Interviewer: The target is 8-oxo-dGTP diphosphatase from Actinomycetaceae: MKKLVVAAAFMRGEGAEAQVFAAARAYPQELRGLYELPGGKVEPGERPSDALVREIREELGCDIELGQPVLSKDEDGAWPVLGGRRMLVWLAHPIGSPQVGNGHLEARWVAASDLHKITWIEPDVPIVEAAFKLYVRGLDSFGACEGPAIY

The starting design is a 70-residue minibinder: QEELEEDFLQLVSALQRNGKPDVERFRALKKRLEAAGRAPALIERFRRFREFFSEETYEAALAFLESARQ

Predicted complex (target, then binder):
Amino acid sequence: MKKLVVAAAFMRGEGAEAQVFAAARAYPQELRGLYELPGGKVEPGERPSDALVREIREELGCDIELGQPVLSKDEDGAWPVLGGRRMLVWLAHPIGSPQVGNGHLEARWVAASDLHKITWIEPDVPIVEAAFKLYVRGLDSFGACEGPAIY
Amino acid sequence: QEELEEDFLQLVSALQRNGKPDVERFRALKKRLEAAGRAPALIERFRRFREFFSEETYEAALAFLESARQ
Repeated sequence: MKKLVVAAAFMRGEGAEAQVFAAARAYPQELRGLYELPGGKVEPGERPSDALVREIREELGCDIELGQPVLSKDEDGAWPVLGGRRMLVWLAHPIGSPQVGNGHLEARWVAASDLHKITWIEPDVPIVEAAFKLYVRGLDSFGACEGPAIY
Repeated sequence: QEELEEDFLQLVSALQRNGKPDVERFRALKKRLEAAGRAPALIERFRRFREFFSEETYEAALAFLESARQ
């Protein structure tokens, strides 16, 4: 069984002003102060998307609306991260205002041009870059759309 | 090829989020998939992404791809 984790790339803004939500870990000591996409482990018998909703409620006190998967190039679309784990990532939008709890020291909305101004947990860097590319392309390509009845 | 997959995943994600399909965009995508002959390859790849979607959304999206086979 894969060791699965899930994370949300909360994105806001347009074009060059697009931002990602980044949260600084409070623990363990060796990761303290390093920024990550918020999320957590998938529990036995839990669907990955349900795990993400649960983790965000626990960590940030809000609900989420899931968007498009942020796929790696690997066969399963997941990203390698610390501890031999595989991470599934979605673009997402928080419903309400995310507020960090005890698991994080703080959080910031960070523009692409400012990503180097914070220190990321290293495996998250390519994921954040992929999230920006996907988000900006989606806004430019389609815009918001609500179609008519079922095909 | 990469554009077709990305467009498909965007439409499926919107279906999952909104609970209803963007019929016009799915119809247009179907024509593109039929013209390119790419539905079989996309079906194979999409099965590997099952974990990203609810069961209902996954099955609907897979049925759409099957309908686009040539």

Designer: All structures and binding effects discussed here are computed predictions, not measurements.

Interviewer: I'm worried that Gln10Lys and Phe52Glu in the binder might wreck binding. Should I be?

Designer: Yes, binding is predicted to worsen greatly. Gln10, on helix 1, originally rests against target Phe142, while Phe52, on helix 3, nestles among target Pro69, Leu71, Leu88 and Trp90. The variant has no reliable binding position. A charge in that nonpolar patch is a likely cause, though either substitution could contribute. The starting design remains the current lead.

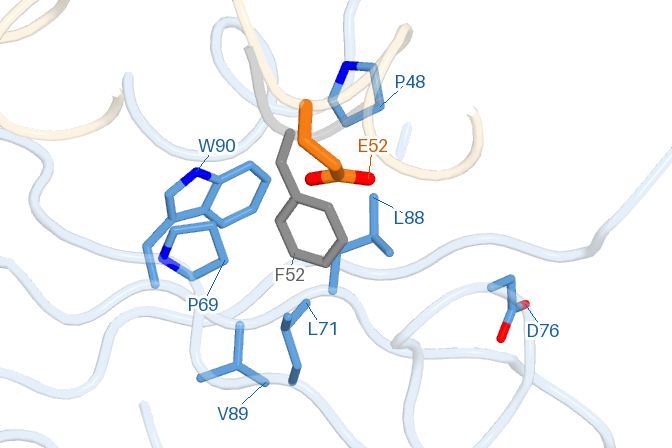
Phe52Glu laid onto the earlier pose, with the old side chain gray, the new one orange and target residues, including Pro69, Leu71, Leu88 and Trp90, blue. The close-ups each come from a single predicted structure, whose polar contacts are dashed; the text goes by what most predictions agree on, which may be fewer bonds.

Interviewer: Does the Arg48His and Glu51Gln variant bind more tightly or more loosely than the current lead?

Designer: More tightly, by prediction. On helix 3, Arg48's salt bridge to target Glu75 gives way to a hydrogen bond from His48. Glu51 only grazes the target, whereas Gln51 settles against target Leu88, perhaps because a neutral amide suits that nonpolar neighbor. Binder Glu3 and Asp7 also engage target Arg137. The credit can't be divided, and both substitutions carry forward.

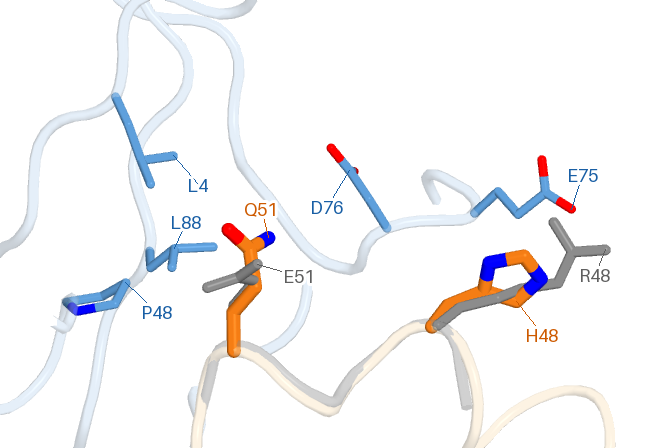
Arg48His and Glu51Gln, with target Pro48, Glu75 and Leu88.

Interviewer: Tell me whether Arg17Val with His48Arg affects binding.

Designer: It seems to: predicted binding weakens sharply. Arg17, on helix 1, lies against target Glu65 and hydrogen-bonds to the backbone of target Leu66, while valine merely touches Leu66. The restored Arg48 bonds to the target's Ser72 backbone instead of its Glu75, and the binder shifts. Either lost polar contact could matter, and neither substitution stays.

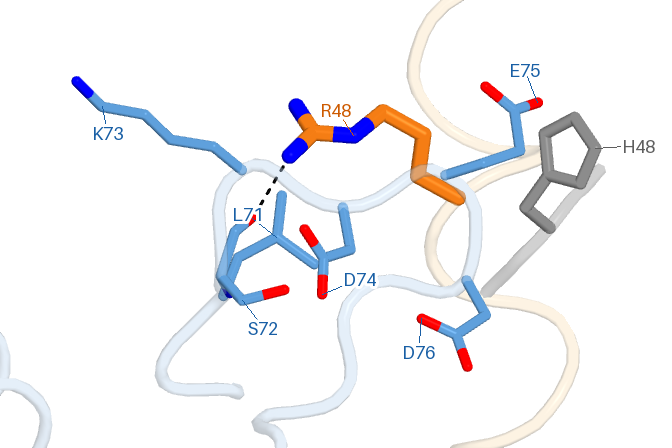
His48Arg, with target Ser72, Asp74 and Glu75.

Interviewer: Does the Phe52Met variant lose affinity?

Designer: Yes, it is predicted to, so Phe52 stays. Methionine reaches the same nonpolar target residues, but the backbone hydrogen bond with target Trp90 disappears. I infer that a flexible chain fills this site less well than a flat, rigid ring.

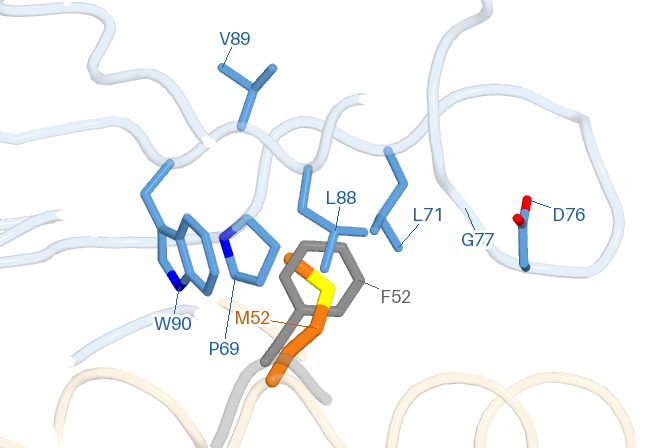
Phe52Met, with target Pro69, Leu71, Leu88 and Trp90.

Interviewer: Does Ser13His retain, exceed or fall short of the current lead's binding?

Designer: It falls far short in the prediction and is dropped. Ser13, on helix 1, sits against target Gly67 and Gln68. With histidine, the binder can't be placed with confidence, so its contacts are unknown. There may be too little room for a ring so close to the target's strand.

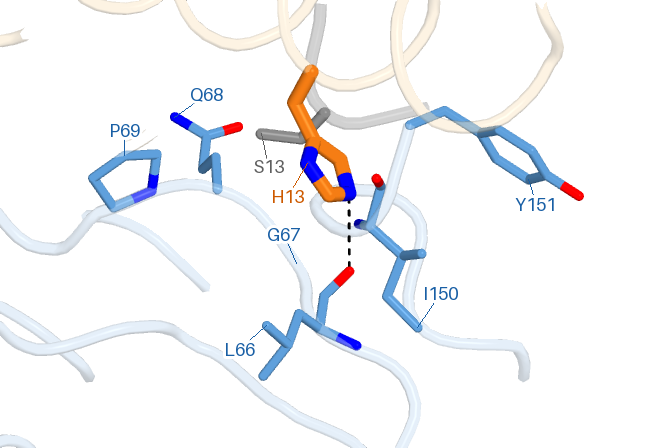
Ser13His, with target Leu66, Gly67, Gln68 and Pro69.

Interviewer: Is binding preserved with Phe52Val?

Designer: No, computed binding is greatly reduced. Valine keeps contact with target Pro69 and Trp90, including the backbone hydrogen bond, but no longer reaches target Leu71 or Leu88. That bond apparently isn't enough without a side chain that spans the patch, so phenylalanine remains.

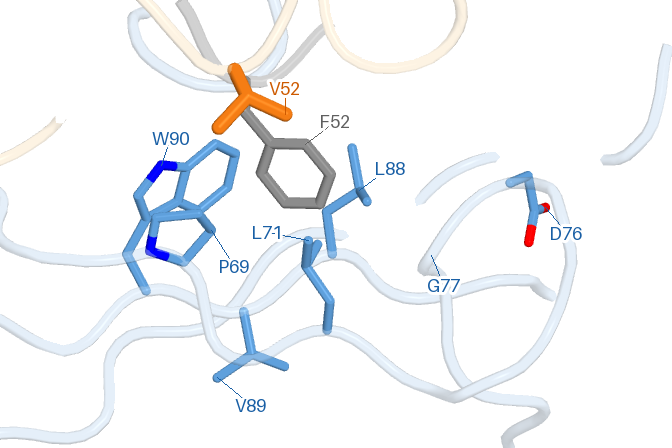
Phe52Val, with target Pro69, Leu71, Leu88 and Trp90.

Interviewer: Should I worry that Glu6Gln might spoil binding?

Designer: No, it is expected to enhance it. Both side chains reach from helix 1 to target Leu134 and Arg137, but the salt bridge to Arg137 becomes a hydrogen bond. A neutral amide may be easier to bury beside leucine, while binder Asp7 still pairs with the arginine's charge. Gln6 joins the current lead.

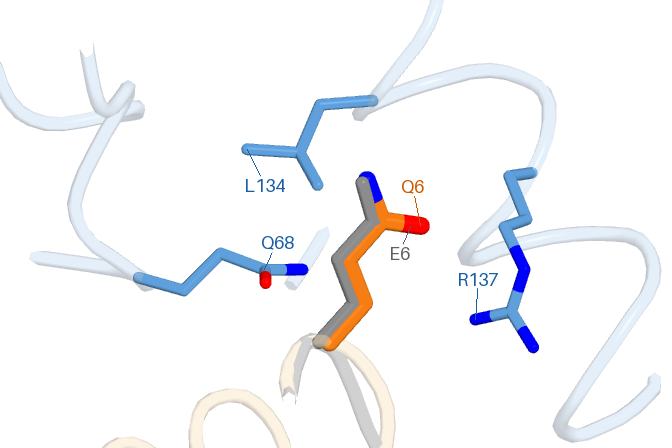
Glu6Gln, with target Gln68, Leu134 and Arg137.

Interviewer: Would Leu9Ala bind more tightly or more loosely than the current lead?

Designer: Much more loosely, as modelled, so Leu9 is kept. From helix 1, leucine reaches target Leu71, while the shorter alanine touches target Pro69 instead. Binder Phe52 also loses its backbone hydrogen bond with target Trp90. Binder Arg45 gains hydrogen bonds to the target's loop backbone, but these apparently can't make up for the losses.

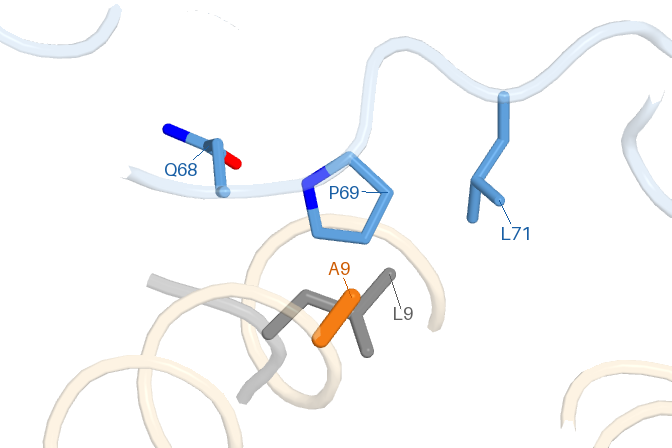
Leu9Ala, with target Gln68, Pro69 and Leu71.

Interviewer: Tell me whether Leu9Tyr plus Phe49Asp changes binding.

Designer: It appears to: computed binding drops steeply, and both are discarded. Tyr9 still meets target Leu71. On helix 3, however, Phe49 lies against target Leu71 and Asp76, whereas aspartate hardly reaches Leu71. Losing nonpolar contact and adding negative charge near an acidic loop could both hurt, although this round doesn't clear the bulkier tyrosine.

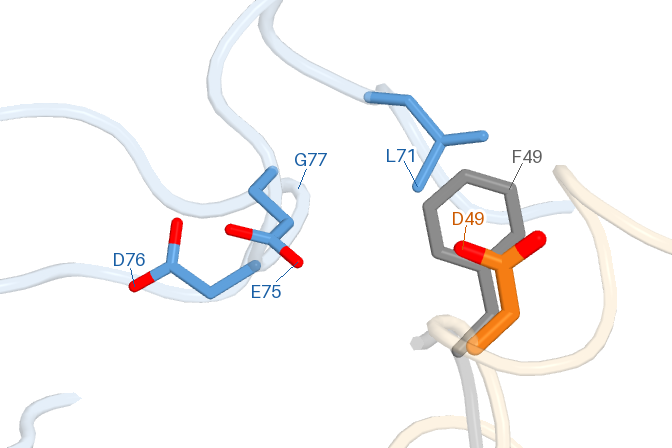
Phe49Asp, with target Leu71, Glu75 and Asp76.

Interviewer: Does the variant with Glu5Asp and Phe53Gln lose affinity?

Designer: Yes, the predicted loss is large, and neither is kept. Glu5, on helix 1, only brushes target Leu71, while Phe53, in the loop after helix 3, rests on target Pro69. No dependable arrangement emerges for the variant. Aromatic rings sit well against proline, so I suspect Phe53Gln, but its effect isn't isolated.

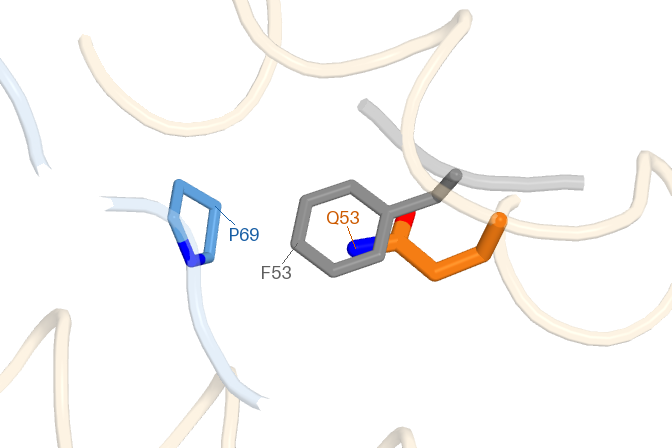
Phe53Gln laid onto the earlier pose, with target Pro69.

Interviewer: Determine whether Gln51Glu with Phe52Trp retains, exceeds or falls short of the current lead's binding.

Designer: It is predicted to fall far short. Trp52 keeps the nonpolar contacts but hydrogen-bonds to the target's Asp76 backbone, and the bond with target Trp90 is gone. Binder residue 51 moves from target Leu88 to Leu4. The whole binder shifts, and helix 1 loses contacts with target Leu134 and Arg137. The larger ring, the restored charge or both may be responsible. The current lead stands.

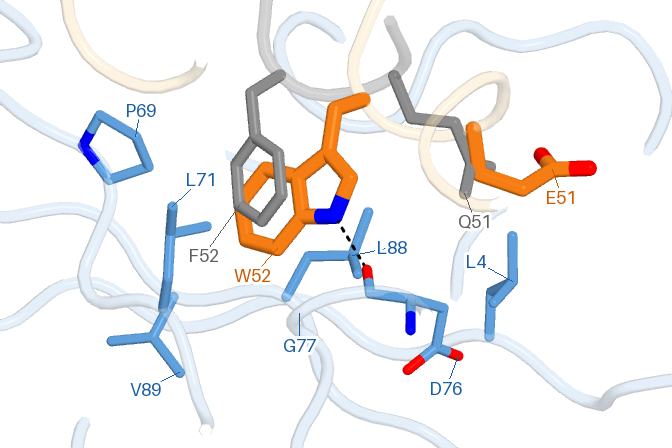
Gln51Glu and Phe52Trp, with target Leu4, Leu71, Asp76 and Leu88.

Interviewer: Is binding preserved in the Ser13Thr variant?

Designer: No, modelled binding is reduced, so serine stays. Threonine still touches target Gly67 and Gln68, and new contacts appear elsewhere, so the contacts don't explain the decline. Together with the histidine result, it suggests that this position prefers a very small side chain.

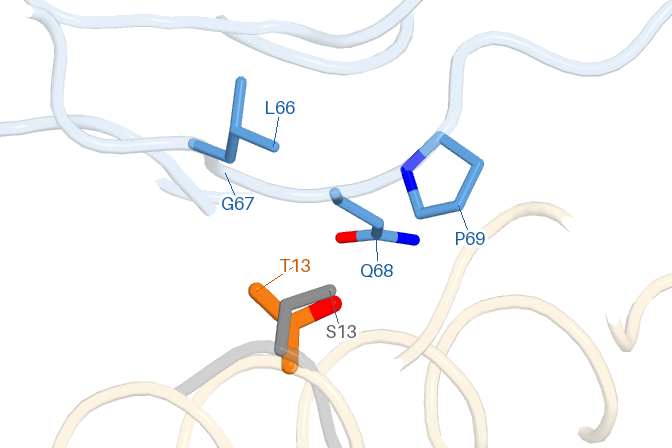
Ser13Thr, with target Gly67 and Gln68.

Interviewer: I'm concerned that Arg25Val might ruin binding. Should I be?

Designer: Yes, binding is predicted to be much worse, so Arg25 remains. It extends from helix 2 to touch target Phe142 and hydrogen-bond to its backbone. Valine makes no lasting contact, the binder shifts, and its Phe52 loses the bond with target Trp90. The long arginine may help hold the binder's orientation.

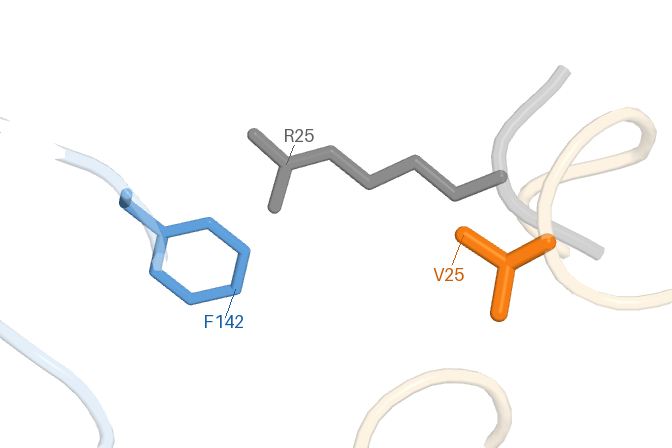
Arg25Val, with target Phe142.

Interviewer: Is binding tighter or looser with Phe49Gln?

Designer: Looser, according to the prediction, so it is set aside. Glutamine keeps contact with target Leu71 but loses target Asp76, and binder Gln10 parts from target Gln68. A polar amide is probably a poorer partner for Leu71 than a nonpolar side chain.

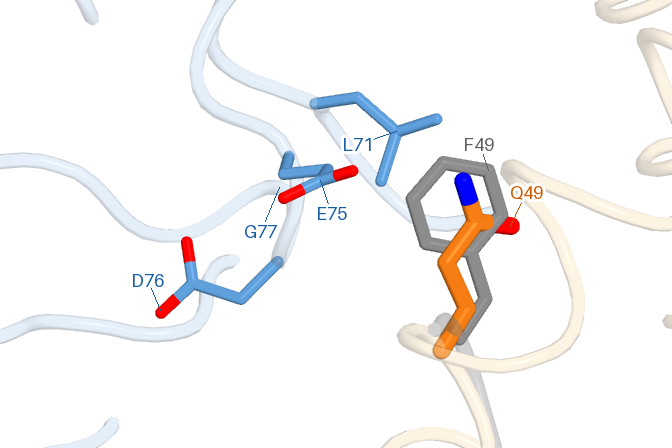
Phe49Gln, with target Leu71 and Asp76.

Interviewer: Tell me whether Leu9Ser together with Phe49Tyr affects binding.

Designer: It seems to: expected binding weakens greatly, and neither carries forward. Leu9 and Phe49 both press against target Leu71, and the variant finds no convincing fit. Each substitution puts a hydroxyl near that leucine, and serine also removes bulk. That echoes Leu9Ala, but tyrosine's own effect is unknown.

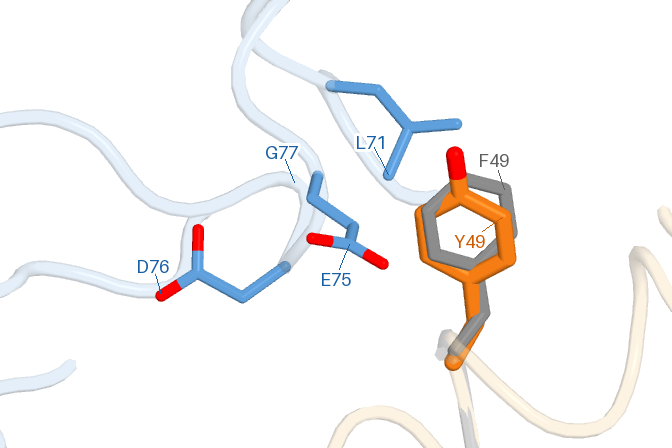
Phe49Tyr, with target Leu71, Glu75 and Asp76.

Interviewer: Does the Phe49Leu and Arg50Pro variant lose affinity?

Designer: No, it gains predicted affinity and becomes the current lead. Leu49 keeps target Leu71 and gives up target Asp76, just as glutamine does, suggesting that nonpolar character matters more than the Asp76 contact. Neither Arg50 nor Pro50 holds a contact with the target, though proline could reshape helix 3. Binder Arg45 gains hydrogen bonds to the backbone of target Ser72, Asp74 and Glu75, but these also appear with Leu9Ala, so they guarantee nothing. Neither substitution can take sole credit.

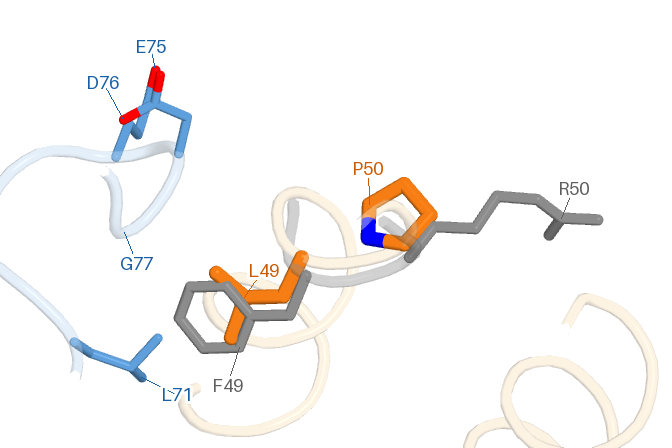
Phe49Leu and Arg50Pro, with target Leu71, Glu75 and Asp76.

Interviewer: Which design is best overall?

Designer: The one carrying Glu6Gln, Arg48His, Phe49Leu, Arg50Pro and Glu51Gln. It is predicted to bind far better than the starting design, with a confidently modelled interface.

Its sequence is: QEELEQDFLQLVSALQRNGKPDVERFRALKKRLEAAGRAPALIERFRHLPQFFSEETYEAALAFLESARQ

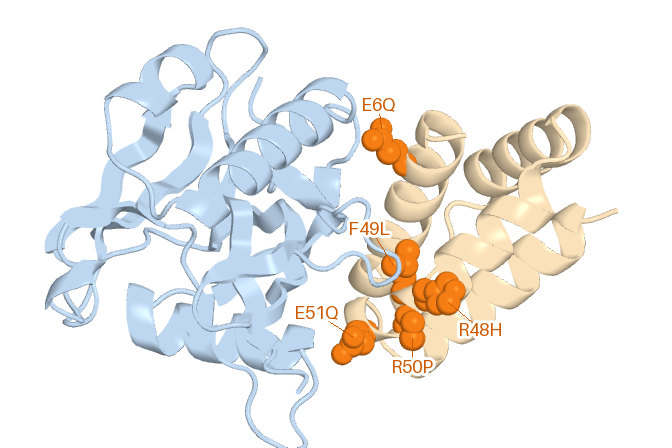
The whole final complex, with the target pale blue, the binder pale orange and the side chains that differ from the start as orange spheres.

Interviewer: What does this target want from a binder?

Designer: The predictions favor a nonpolar center over target Pro69, Leu71, Leu88 and Trp90. On the binder, that means phenylalanine at 52, leucine at 9, a nonpolar residue such as leucine at 49, and probably an aromatic ring at 53. Position 13 does best with a small serine against the target's strand.

Around that center, they favor polar contacts: binder Gln6 and Asp7 with target Arg137, binder Arg17 with target Glu65 and Leu66, and binder Arg45 and His48 with the target's acidic loop. Of these, only Gln6 is tested alone. Binder Arg25 also seems worth keeping, although its contact with target Phe142 isn't among those of the final interface.

They disfavor enlarging binder residue 13, shortening 9 or 25, replacing the ring at 52, and bringing charged or strongly polar side chains into the nonpolar center.